Researcher: The target is a response regulator receiver domain-containing protein from Chitinophaga. Its site mixes acidic and neutral polar groups with exposed hydrophobic side chains, so an antibody has to cover the greasy patches without leaving buried polar groups unpaired.

The target sequence is: MPYRCAIVDDEPLAVELLSNYLGSIDRVELIMTTDKLQGVEQLISENKVDLILLDVNLKGVKRDSINLLLRKKNCHFIIVTAYPLSYIKDITIGPDHGYLAKPVSFTRFQQEVKKILGIQV

The starting antibody Fv is: VH: EVQLVESGGGLVKPGGSLRLSCAASGFTFKKYFMHWVRQTPEKRLEWVATIDTTGSRTYFPDSVKGRFTISRDNAKNSLYLQMNSLRAEDTAVYYCARLQVNYEEGVVAGFAVWGQGTTVTVSS VL: DIVMTQTPLSLSVTPGQPASISCKSSQRLLYRDGISLLNWYLQKPGQSPQLLIYYASNRESGVPDRFSGSGSGTDFTLKISRVEAEDVGVYYCMQDRLSPYTFGGGTKVEIK

Predicted structure:
């Protein structure tokens, strides 16, 4: 059974890149893309998602809402953003969270997914 | 050997409908967003529609929003454009197109793959 | 919507001479890290468009080095250092910084 993945990002070209990357990894399946937290919050509450790729710079979304999302324990998160970690200090990123700075090569993407999910990719 | 082949163009009266198809081969279709771009008789290029890999998100310019829908069937490697309430200004050659992804640099180049186009004429 | 304005509308060029095409956008196309989301295409007679340049200055694979792109912000230029017969066609700039993606009006290049 593949890991079920969602993308939260409001930049269409970024979503296109990450969707393509996920399609090249056999152990994962893209099930949703959205620019709103509400779509993935429902998936998390229903235990229907395993990994969320999350841009923290979403238009109209408060950092407190992102912090609440990142506290969820029944799925994995990889932060994918153009900002360095020092620039997003109001987002609490834990040791179990992944982080990828844009632009993201496929090699670095695959390595981070493997690390976070504990799989061979 | 990457190919996109459009079909379904023709002559239709204003207010009519037409459904275009695009058959993809030579690449893993389900990995890519797919796009429609049209070229008017005056040779202007206009982006018309985009669909994500699953069909969950679609994008349109205001000029066609509400009249055109885009869909895909990943099992058949096929992309569709349903055009309703057609107007004379919709007369164009319609291309399906795909972006190029550079895996090493992590960039998306512009539309690197185009079909040959299919002609839609909206005329009384 | 971002308006893309190309000049000139047409060029007649003696073979072996340079050509220059301007593209101006109504808004900045800067994305991040100095990257401008501006593409150039060539449509040869009877053919579909083909990508020449992405990110304002990056040549697509297989594109000859006589083609070069430059510019940032709102002003962009495509140069052909020595025009050849195979370069005849209509050149388009395109922005994919913001939806809706928009093209310039095109520049027809002919050999005189």
């Amino acid at each position: 059974m593949p890991y079920r993945c969602a993308i939260v990002d409001d930049e269409p070209l970024a979503v296109e890149l990450l969707s393509n990357y996920l399609g090249s990894i056999d152990r994962v399946e893209l099930i949703m893309t959205t620019d709103k937290l509400q779509g993935v919050e429902q998936l998390i509450s229903e235990n229907k998602v395993d990994l969320i790729l999350l841009d923290v710079n979403l238009k109209g979304v408060k950092r407190d809402s992102i912090n609440l999302l990142l506290r969820k324990k029944n799925c994995h998160f990889i932060i994918v953003t153009a900002y360095p970690l020092s620039y997003i200090k109001d987002i609490t990123i834990g040791p179990d969270h992944g982080y990828l700075a844009k632009p993201v090569s496929f090699t670095r993407f695959q390595q981070e997914v493997k690390k976070i999910l504990g799989i061979q990719v | 050997e990457v190919q996109l082949v459009e079909s379904g163009g023709g002559l239709v009266k204003p207010g009519g409908s037409l459904r275009l198809s695009c058959a993809a081969s030579g690449f893993t279709f389900k990995k890519y967003f797919m796009h429609w771009v049209r070229q008017t008789p005056e040779k202007r290029l206009e982006w018309v529609a985009t669909i994500d890999t699953t069909g969950s998100r679609t994008y349109f310019p205001d000029s066609v929003k509400g009249r055109f829908t885009i869909s895909r069937d990943n099992a058949k490697n096929s992309l569709y454009l349903q055009m309703n309430s057609l107007r004379a200004e919709d007369t164009a050659v319609y291309y399906c197109a795909r972006l190029q992804v550079n895996y090493e640099e992590g960039v998306v180049a512009g539309f690197a793959v185009w079909g040959q186009g299919t002609t839609v004429t909206v005329s009384s | 919507d971002i308006v893309m304005t190309q000049t000139p509308l047409s060029l007649s060029v003696t073979p072996g001479q340079p050509a220059s095409i301007s593209c101006k956008s109504s808004q900045r196309l800067l994305y991040r890290d100095g990257i401008s989301l501006l593409n150039w295409y060539l449509q040869k007679p009877g053919q579909s468009p083909q990508l020449l340049i992405y990110y304002a200055s990056n040549r697509e694979s297989g594109v000859p080095d006589r083609f070069s792109g430059s510019g940032s912000g709102t002003d962009f230029t495509l140069k052909i250092s020595r025009v050849e017969a195979e370069d005849v066609g209509v050149y388009y700039c395109m922005q994919d910084r913001l939806s809706p993606y928009t093209f310039g009006g095109g520049t027809k290049v002919e050999i005189k």

Modeller: Every structure and binding effect here is computed, and none is measured. HC and LC mark the antibody's heavy and light chain residues, and unmarked residues are the target's. Numbering runs sequentially along each chain, with no antibody scheme. Each mutant is compared with the template, the best design so far.

Researcher: What does HC Thr54→Ile do in CDR-H2?

Modeller: It is expected to enhance affinity. Threonine rests against Leu30 alone, whereas isoleucine reaches along the target strand to Ile31 and Met32. The larger nonpolar side chain probably covers this hydrophobic stretch better. Elsewhere, LC Arg32 gains contact with Ala82. This mutant becomes the template.

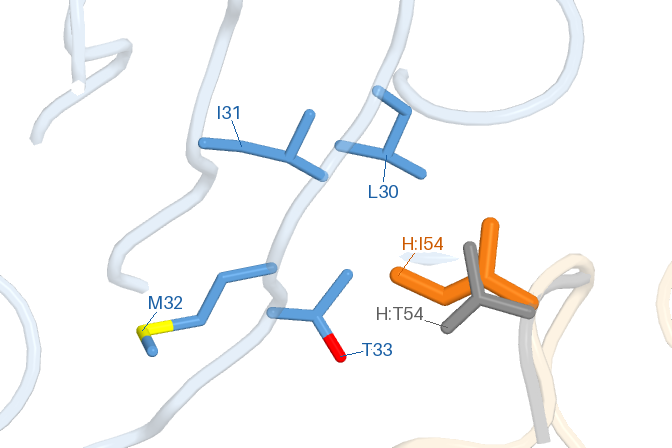
HC Thr54→Ile beside Leu30, Ile31, Met32 and Thr33, with the old side chain gray, the new one orange and target residues blue. Each close-up shows one of several predicted models, with close polar atoms joined by dashes; the description keeps to bonds found in a majority of the models.

Researcher: How about HC Asp52→Ser in CDR-H2, with LC Tyr31→Ser and LC Asp33→Trp in CDR-L1?

Modeller: That mutant is less likely to bind, by the model. Neither serine holds a lasting contact, so the hydrogen bonds from HC Asp52 to Thr33 and from LC Tyr31 to Glu11 disappear. The tryptophan extends its position's contact from Pro103 to Glu11 and Lys102, and LC Arg32 gains a salt bridge with Asp10. These gains apparently fail to offset the losses, though the three effects cannot be separated. The template stays.

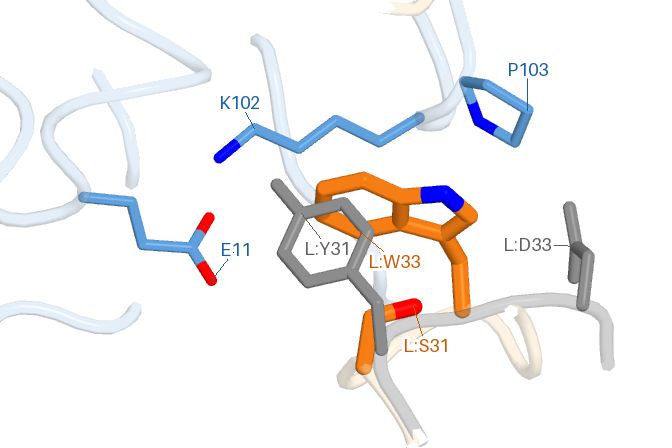
LC Asp33→Trp and LC Tyr31→Ser near Glu11, Lys102 and Pro103, with the old binder overlaid on the new pose.

Researcher: And HC Tyr32→Ile in CDR-H1, HC Tyr103→Phe in CDR-H3 and LC Asp33→Gly?

Modeller: Together they are expected to reduce affinity sharply. Phenylalanine still lies against Tyr21 and Phe106, but lacks the hydroxyl that bonds to Asn20 and Ser24. HC Lys31 also loses its bonds to those two residues. HC position 32 only grazes Asn20 either way, and the glycine gives up most contact with Pro103. The broken polar network is a plausible cause, and none of these mutations is kept.

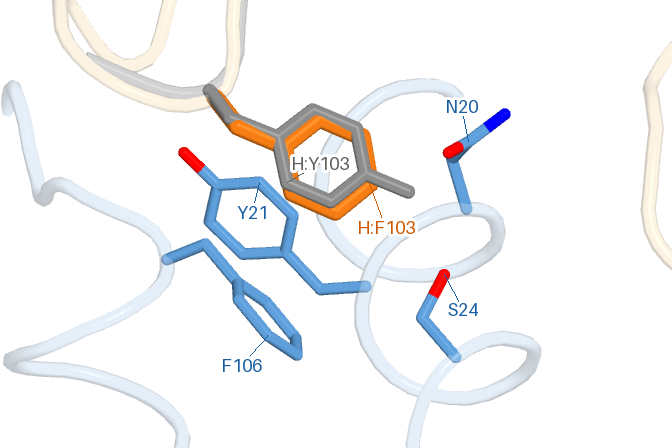
HC Tyr103→Phe among Asn20, Tyr21, Ser24 and Phe106.

Researcher: What about HC Gly55→Ser in CDR-H2, LC Arg32→Ser in CDR-L1 and LC Tyr101→Arg in CDR-L3?

Modeller: By the model, this mutant is more likely to bind. LC Tyr101 merely brushes Pro12 and Leu13, while arginine there forms a salt bridge with Glu16. LC Ser32 keeps only the Pro103 contact, giving up a salt bridge with Glu11 but removing a positive charge near Lys102. HC position 55 has no stable contact before or after. Better charge matching may explain the gain, but no single mutation can take the credit. All three enter the template.

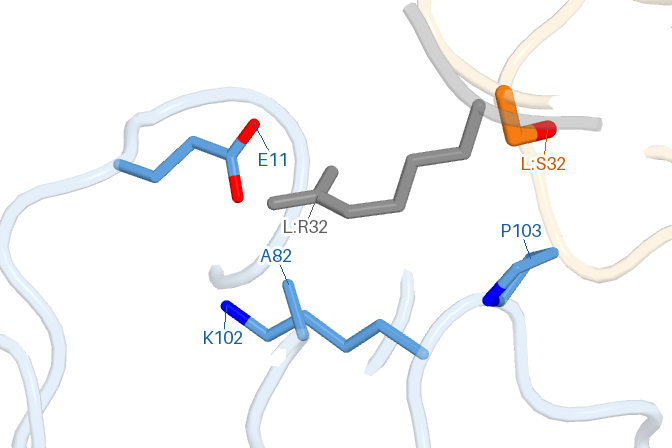
LC Arg32→Ser with Glu11, Ala82, Lys102 and Pro103.

Researcher: What follows from HC Lys31→Glu in CDR-H1?

Modeller: It is expected to reduce affinity. The backbone bond to Asn20 and the contact with Gly23 survive, but the hydrogen bond to Ser24 goes. That loss, perhaps with added negative charge facing an acidic target, could account for the result. Lysine stays.

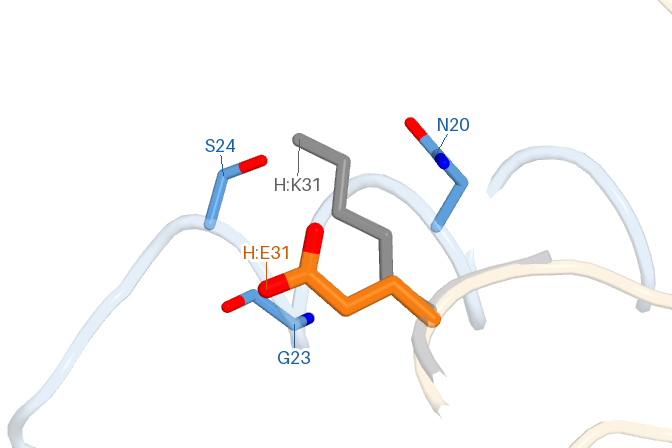
HC Lys31→Glu beside Asn20, Gly23 and Ser24.

Researcher: Suppose HC Phe33→Trp in CDR-H1 comes with HC Tyr103→Glu and HC Gly106→Asp in CDR-H3.

Modeller: The model makes binding far less likely. Tryptophan keeps the contacts with Val15 and Glu16 and adds Pro12 and Ser19. Aspartate, replacing a loosely touching glycine, meets Ser105 and bonds to the Phe106 backbone. But HC Glu103 holds none of the tyrosine's hydrogen bonds or aromatic packing, which probably outweighs those additions. The template is unchanged.

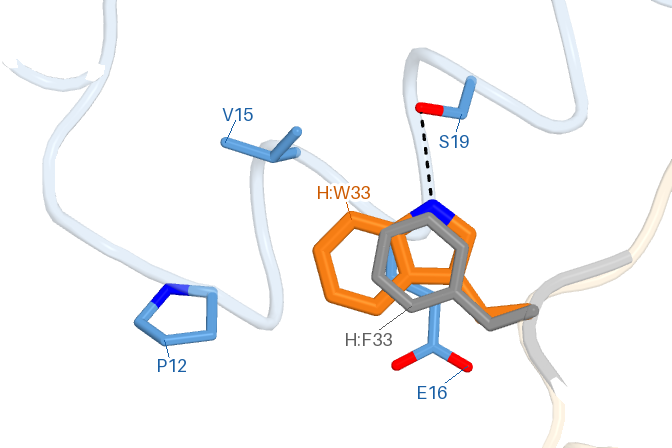
HC Phe33→Trp against Pro12, Val15, Glu16 and Ser19.

Researcher: How does HC Arg57→Tyr in CDR-H2 fare with HC Tyr103→Asn and LC Ser32→Asp?

Modeller: The set is expected to reduce affinity greatly. Asparagine still bonds to Asn20 and Ser24 and touches Tyr21, but loses Phe106. HC Tyr57 lies against Thr33 and Thr34 without arginine's salt bridge to Asp35 or its bond to the Asp9 backbone. LC Asp32 keeps the Pro103 contact, while HC Lys31 loses its hold on the helix. Preserving two of the tyrosine's hydrogen bonds seems insufficient amid these losses, and the set is dropped.

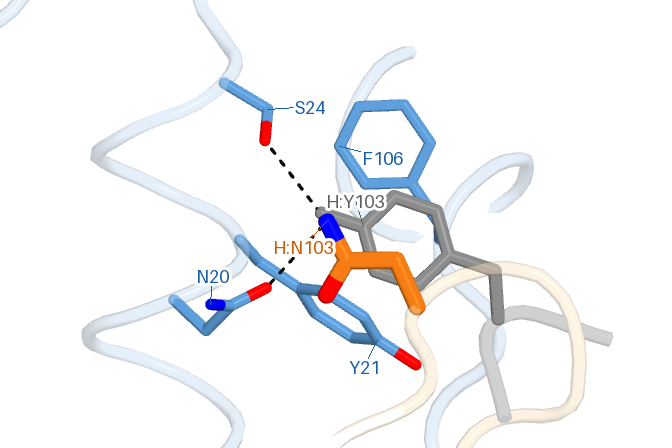
HC Tyr103→Asn with Asn20, Tyr21, Ser24 and Phe106.

Researcher: And HC Val108→Arg in CDR-H3?

Modeller: Binding becomes less likely, by the model. Valine sits against Leu13 and Glu16. Arginine still touches Leu13 and bonds to its backbone, but forms no salt bridge with Glu16. A long, charged side chain probably suits this partly hydrophobic spot less well, so valine remains.

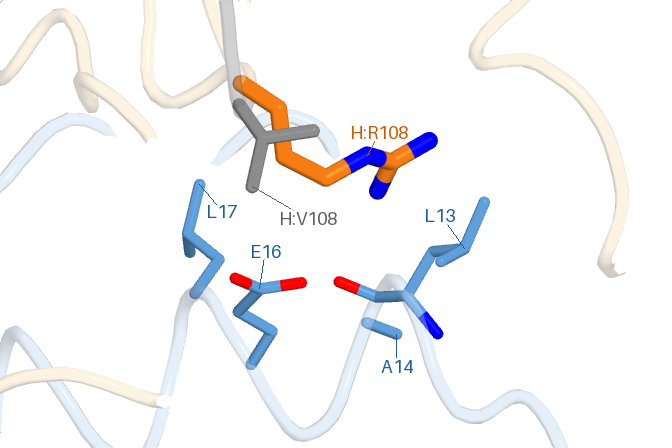
HC Val108→Arg near Leu13, Ala14, Glu16 and Leu17.

Researcher: What does HC Ser56→Gln do in CDR-H2?

Modeller: Predicted affinity is about the same. Serine hydrogen-bonds to Thr33, whereas glutamine bonds to the backbone of Ile31 and Thr33. This looks like an even exchange of polar contacts along the strand, and the template keeps serine.

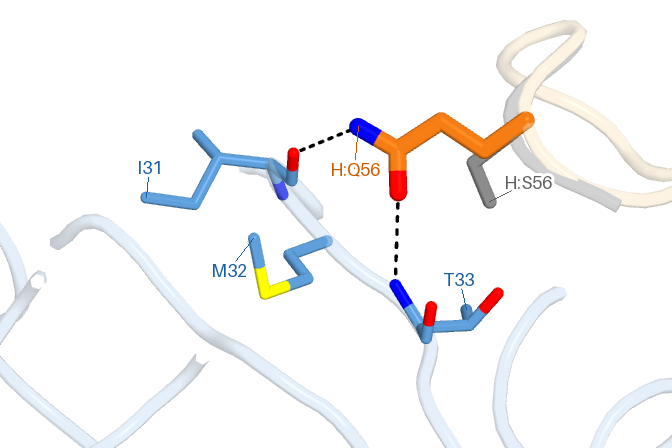
HC Ser56→Gln alongside Ile31, Met32 and Thr33.

Researcher: What of HC Tyr32→Val, HC Arg57→Gly and HC Val107→Tyr, one in each heavy chain CDR?

Modeller: This mutant is much less likely to bind, by the model. Glycine gives up the links to Asp9, Thr34 and Asp35 and only skims Thr33. HC Tyr107 makes firmer contact with Pro103 than valine does, and HC position 32 remains marginal. HC Lys31 also loses its bonds to Asn20 and Ser24, gaining one to Gly23. Removing the arginine may well contribute, and nothing carries forward.

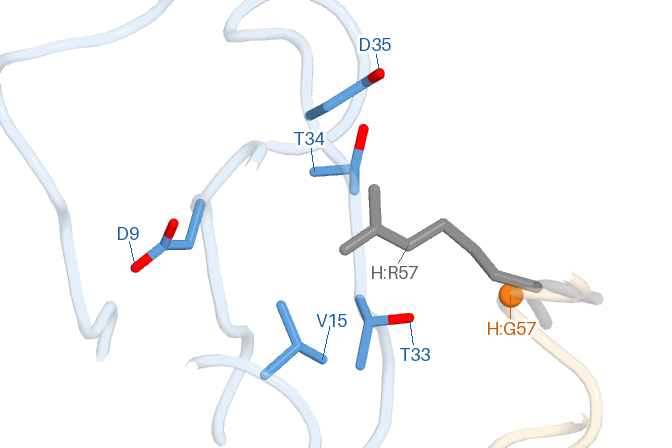
HC Arg57→Gly with Asp9, Val15, Thr33, Thr34 and Asp35.

Researcher: And LC Asp96→Thr in CDR-L3?

Modeller: It is expected to leave affinity essentially unchanged. Both residues only brush Leu13, so the charge here probably matters little to the interface. Aspartate stays.

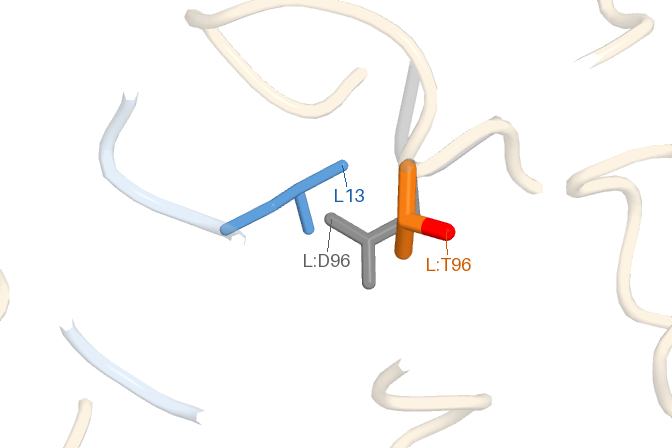
LC Asp96→Thr near Leu13.

Researcher: How about HC Tyr59→Trp in CDR-H2?

Modeller: The model finds binding about as likely as before. Either ring rests on Pro12, and the larger one gains no new partner. An aromatic face against the proline seems sufficient, and tyrosine is retained.

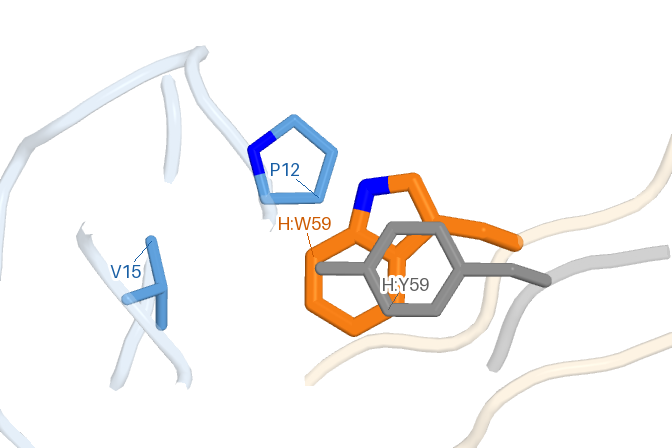
HC Tyr59→Trp beside Pro12 and Val15.

Researcher: What happens with HC Lys31→Gln, HC Gly106→Val and HC Val108→Tyr?

Modeller: They are expected to reduce affinity by a wide margin. Glutamine preserves lysine's contacts, HC Val106 settles against Pro103, Val104 and Ser105, and HC Tyr108 keeps Leu13 while trading Glu16 for Leu17. However, HC Tyr103 loses its backbone bond with Phe106, and LC Ser32 leaves Pro103. Extra bulk may displace CDR-H3, though the contacts do not fully explain so large a drop. The template stands.

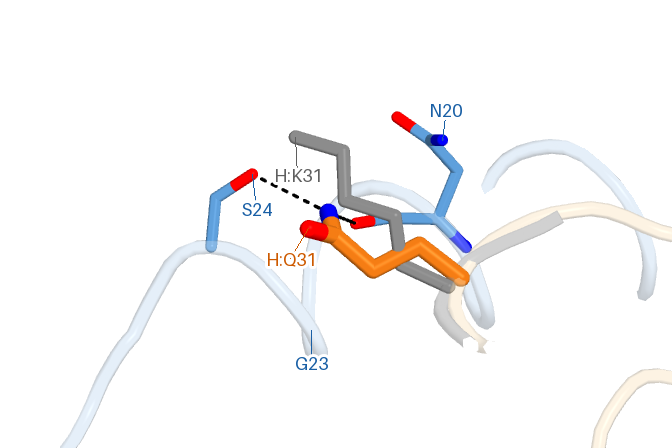
HC Lys31→Gln next to Asn20, Gly23 and Ser24.

Researcher: And HC His35→Lys in CDR-H1, HC Arg57→Tyr, and HC Glu104→Leu in CDR-H3?

Modeller: By the model, that combination is less likely to bind. Lysine turns histidine's hydrogen bond with Glu16 into a salt bridge, and HC position 104 hardly meets Ser105 either way. HC Tyr57 loses the links to Asp9, Thr34 and Asp35, and HC Tyr103 loses its Ser24 bond. This again suggests that arginine suits the acidic patch, without isolating its effect. None is adopted.

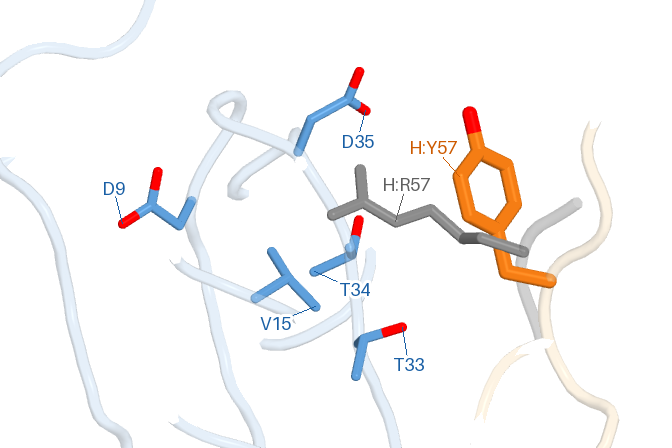
HC Arg57→Tyr among Asp9, Val15, Thr33, Thr34 and Asp35.

Researcher: What does HC Gly106→Ala do?

Modeller: Expected affinity stays about level. Alanine firms up glycine's faint contacts with Pro103 and Val104, and packing is added elsewhere at Leu13 and Leu17. Meanwhile, HC His35 and LC Arg101 lose their bonds to Glu16. The gains and losses may cancel, and glycine stays.

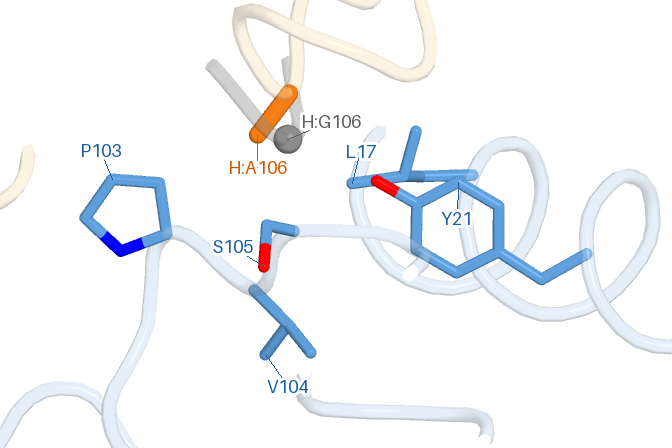
HC Gly106→Ala with Leu17, Tyr21, Pro103, Val104 and Ser105.

Researcher: Which design is best overall?

Modeller: The template carrying HC Thr54→Ile, HC Gly55→Ser, LC Arg32→Ser and LC Tyr101→Arg. By the model, it is far more likely to bind than the starting antibody, and its interface is predicted with confidence.

Its sequence is: VH: EVQLVESGGGLVKPGGSLRLSCAASGFTFKKYFMHWVRQTPEKRLEWVATIDTISSRTYFPDSVKGRFTISRDNAKNSLYLQMNSLRAEDTAVYYCARLQVNYEEGVVAGFAVWGQGTTVTVSS VL: DIVMTQTPLSLSVTPGQPASISCKSSQRLLYSDGISLLNWYLQKPGQSPQLLIYYASNRESGVPDRFSGSGSGTDFTLKISRVEAEDVGVYYCMQDRLSPRTFGGGTKVEIK

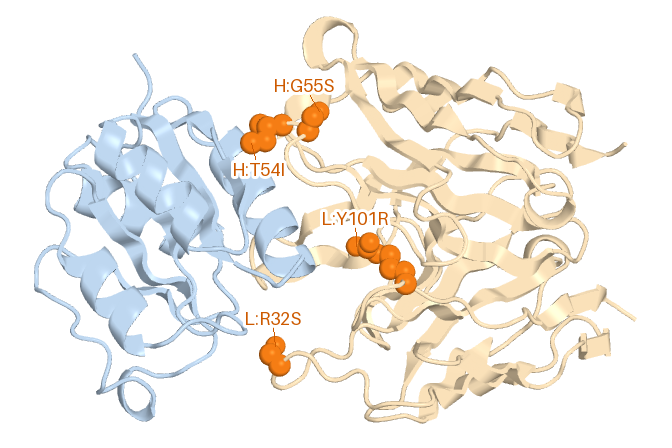
The final complex, with the target pale blue, the binder pale orange and side chains that differ from the start as orange spheres.

Researcher: So what does this target want from a binder?

Modeller: The predictions favor a hydrophobic side chain such as isoleucine at HC position 54, covering Leu30 to Met32. Single mutations also support HC Lys31 over glutamate near Ser24, and compact HC Val108 over arginine at Leu13.

Combined mutations point, less directly, to two anchors. HC Tyr103 offers a hydroxyl to Asn20 and Ser24, a ring to Tyr21 and Phe106, and a backbone bond to Phe106. HC Arg57 supplies positive charge to Asp35. The predictions also favor the set that puts LC Arg101 by Glu16 and neutral LC Ser32 near Lys102, although that salt bridge appears dispensable when other contacts form.

HC position 56 tolerates either polar residue tried, and HC position 59 either aromatic. The predictions discourage combinations that replace the anchors, strip the hydrogen bonds of HC Asp52 and LC Tyr31, or enlarge HC positions 106 and 108 together, even when new contacts appear elsewhere.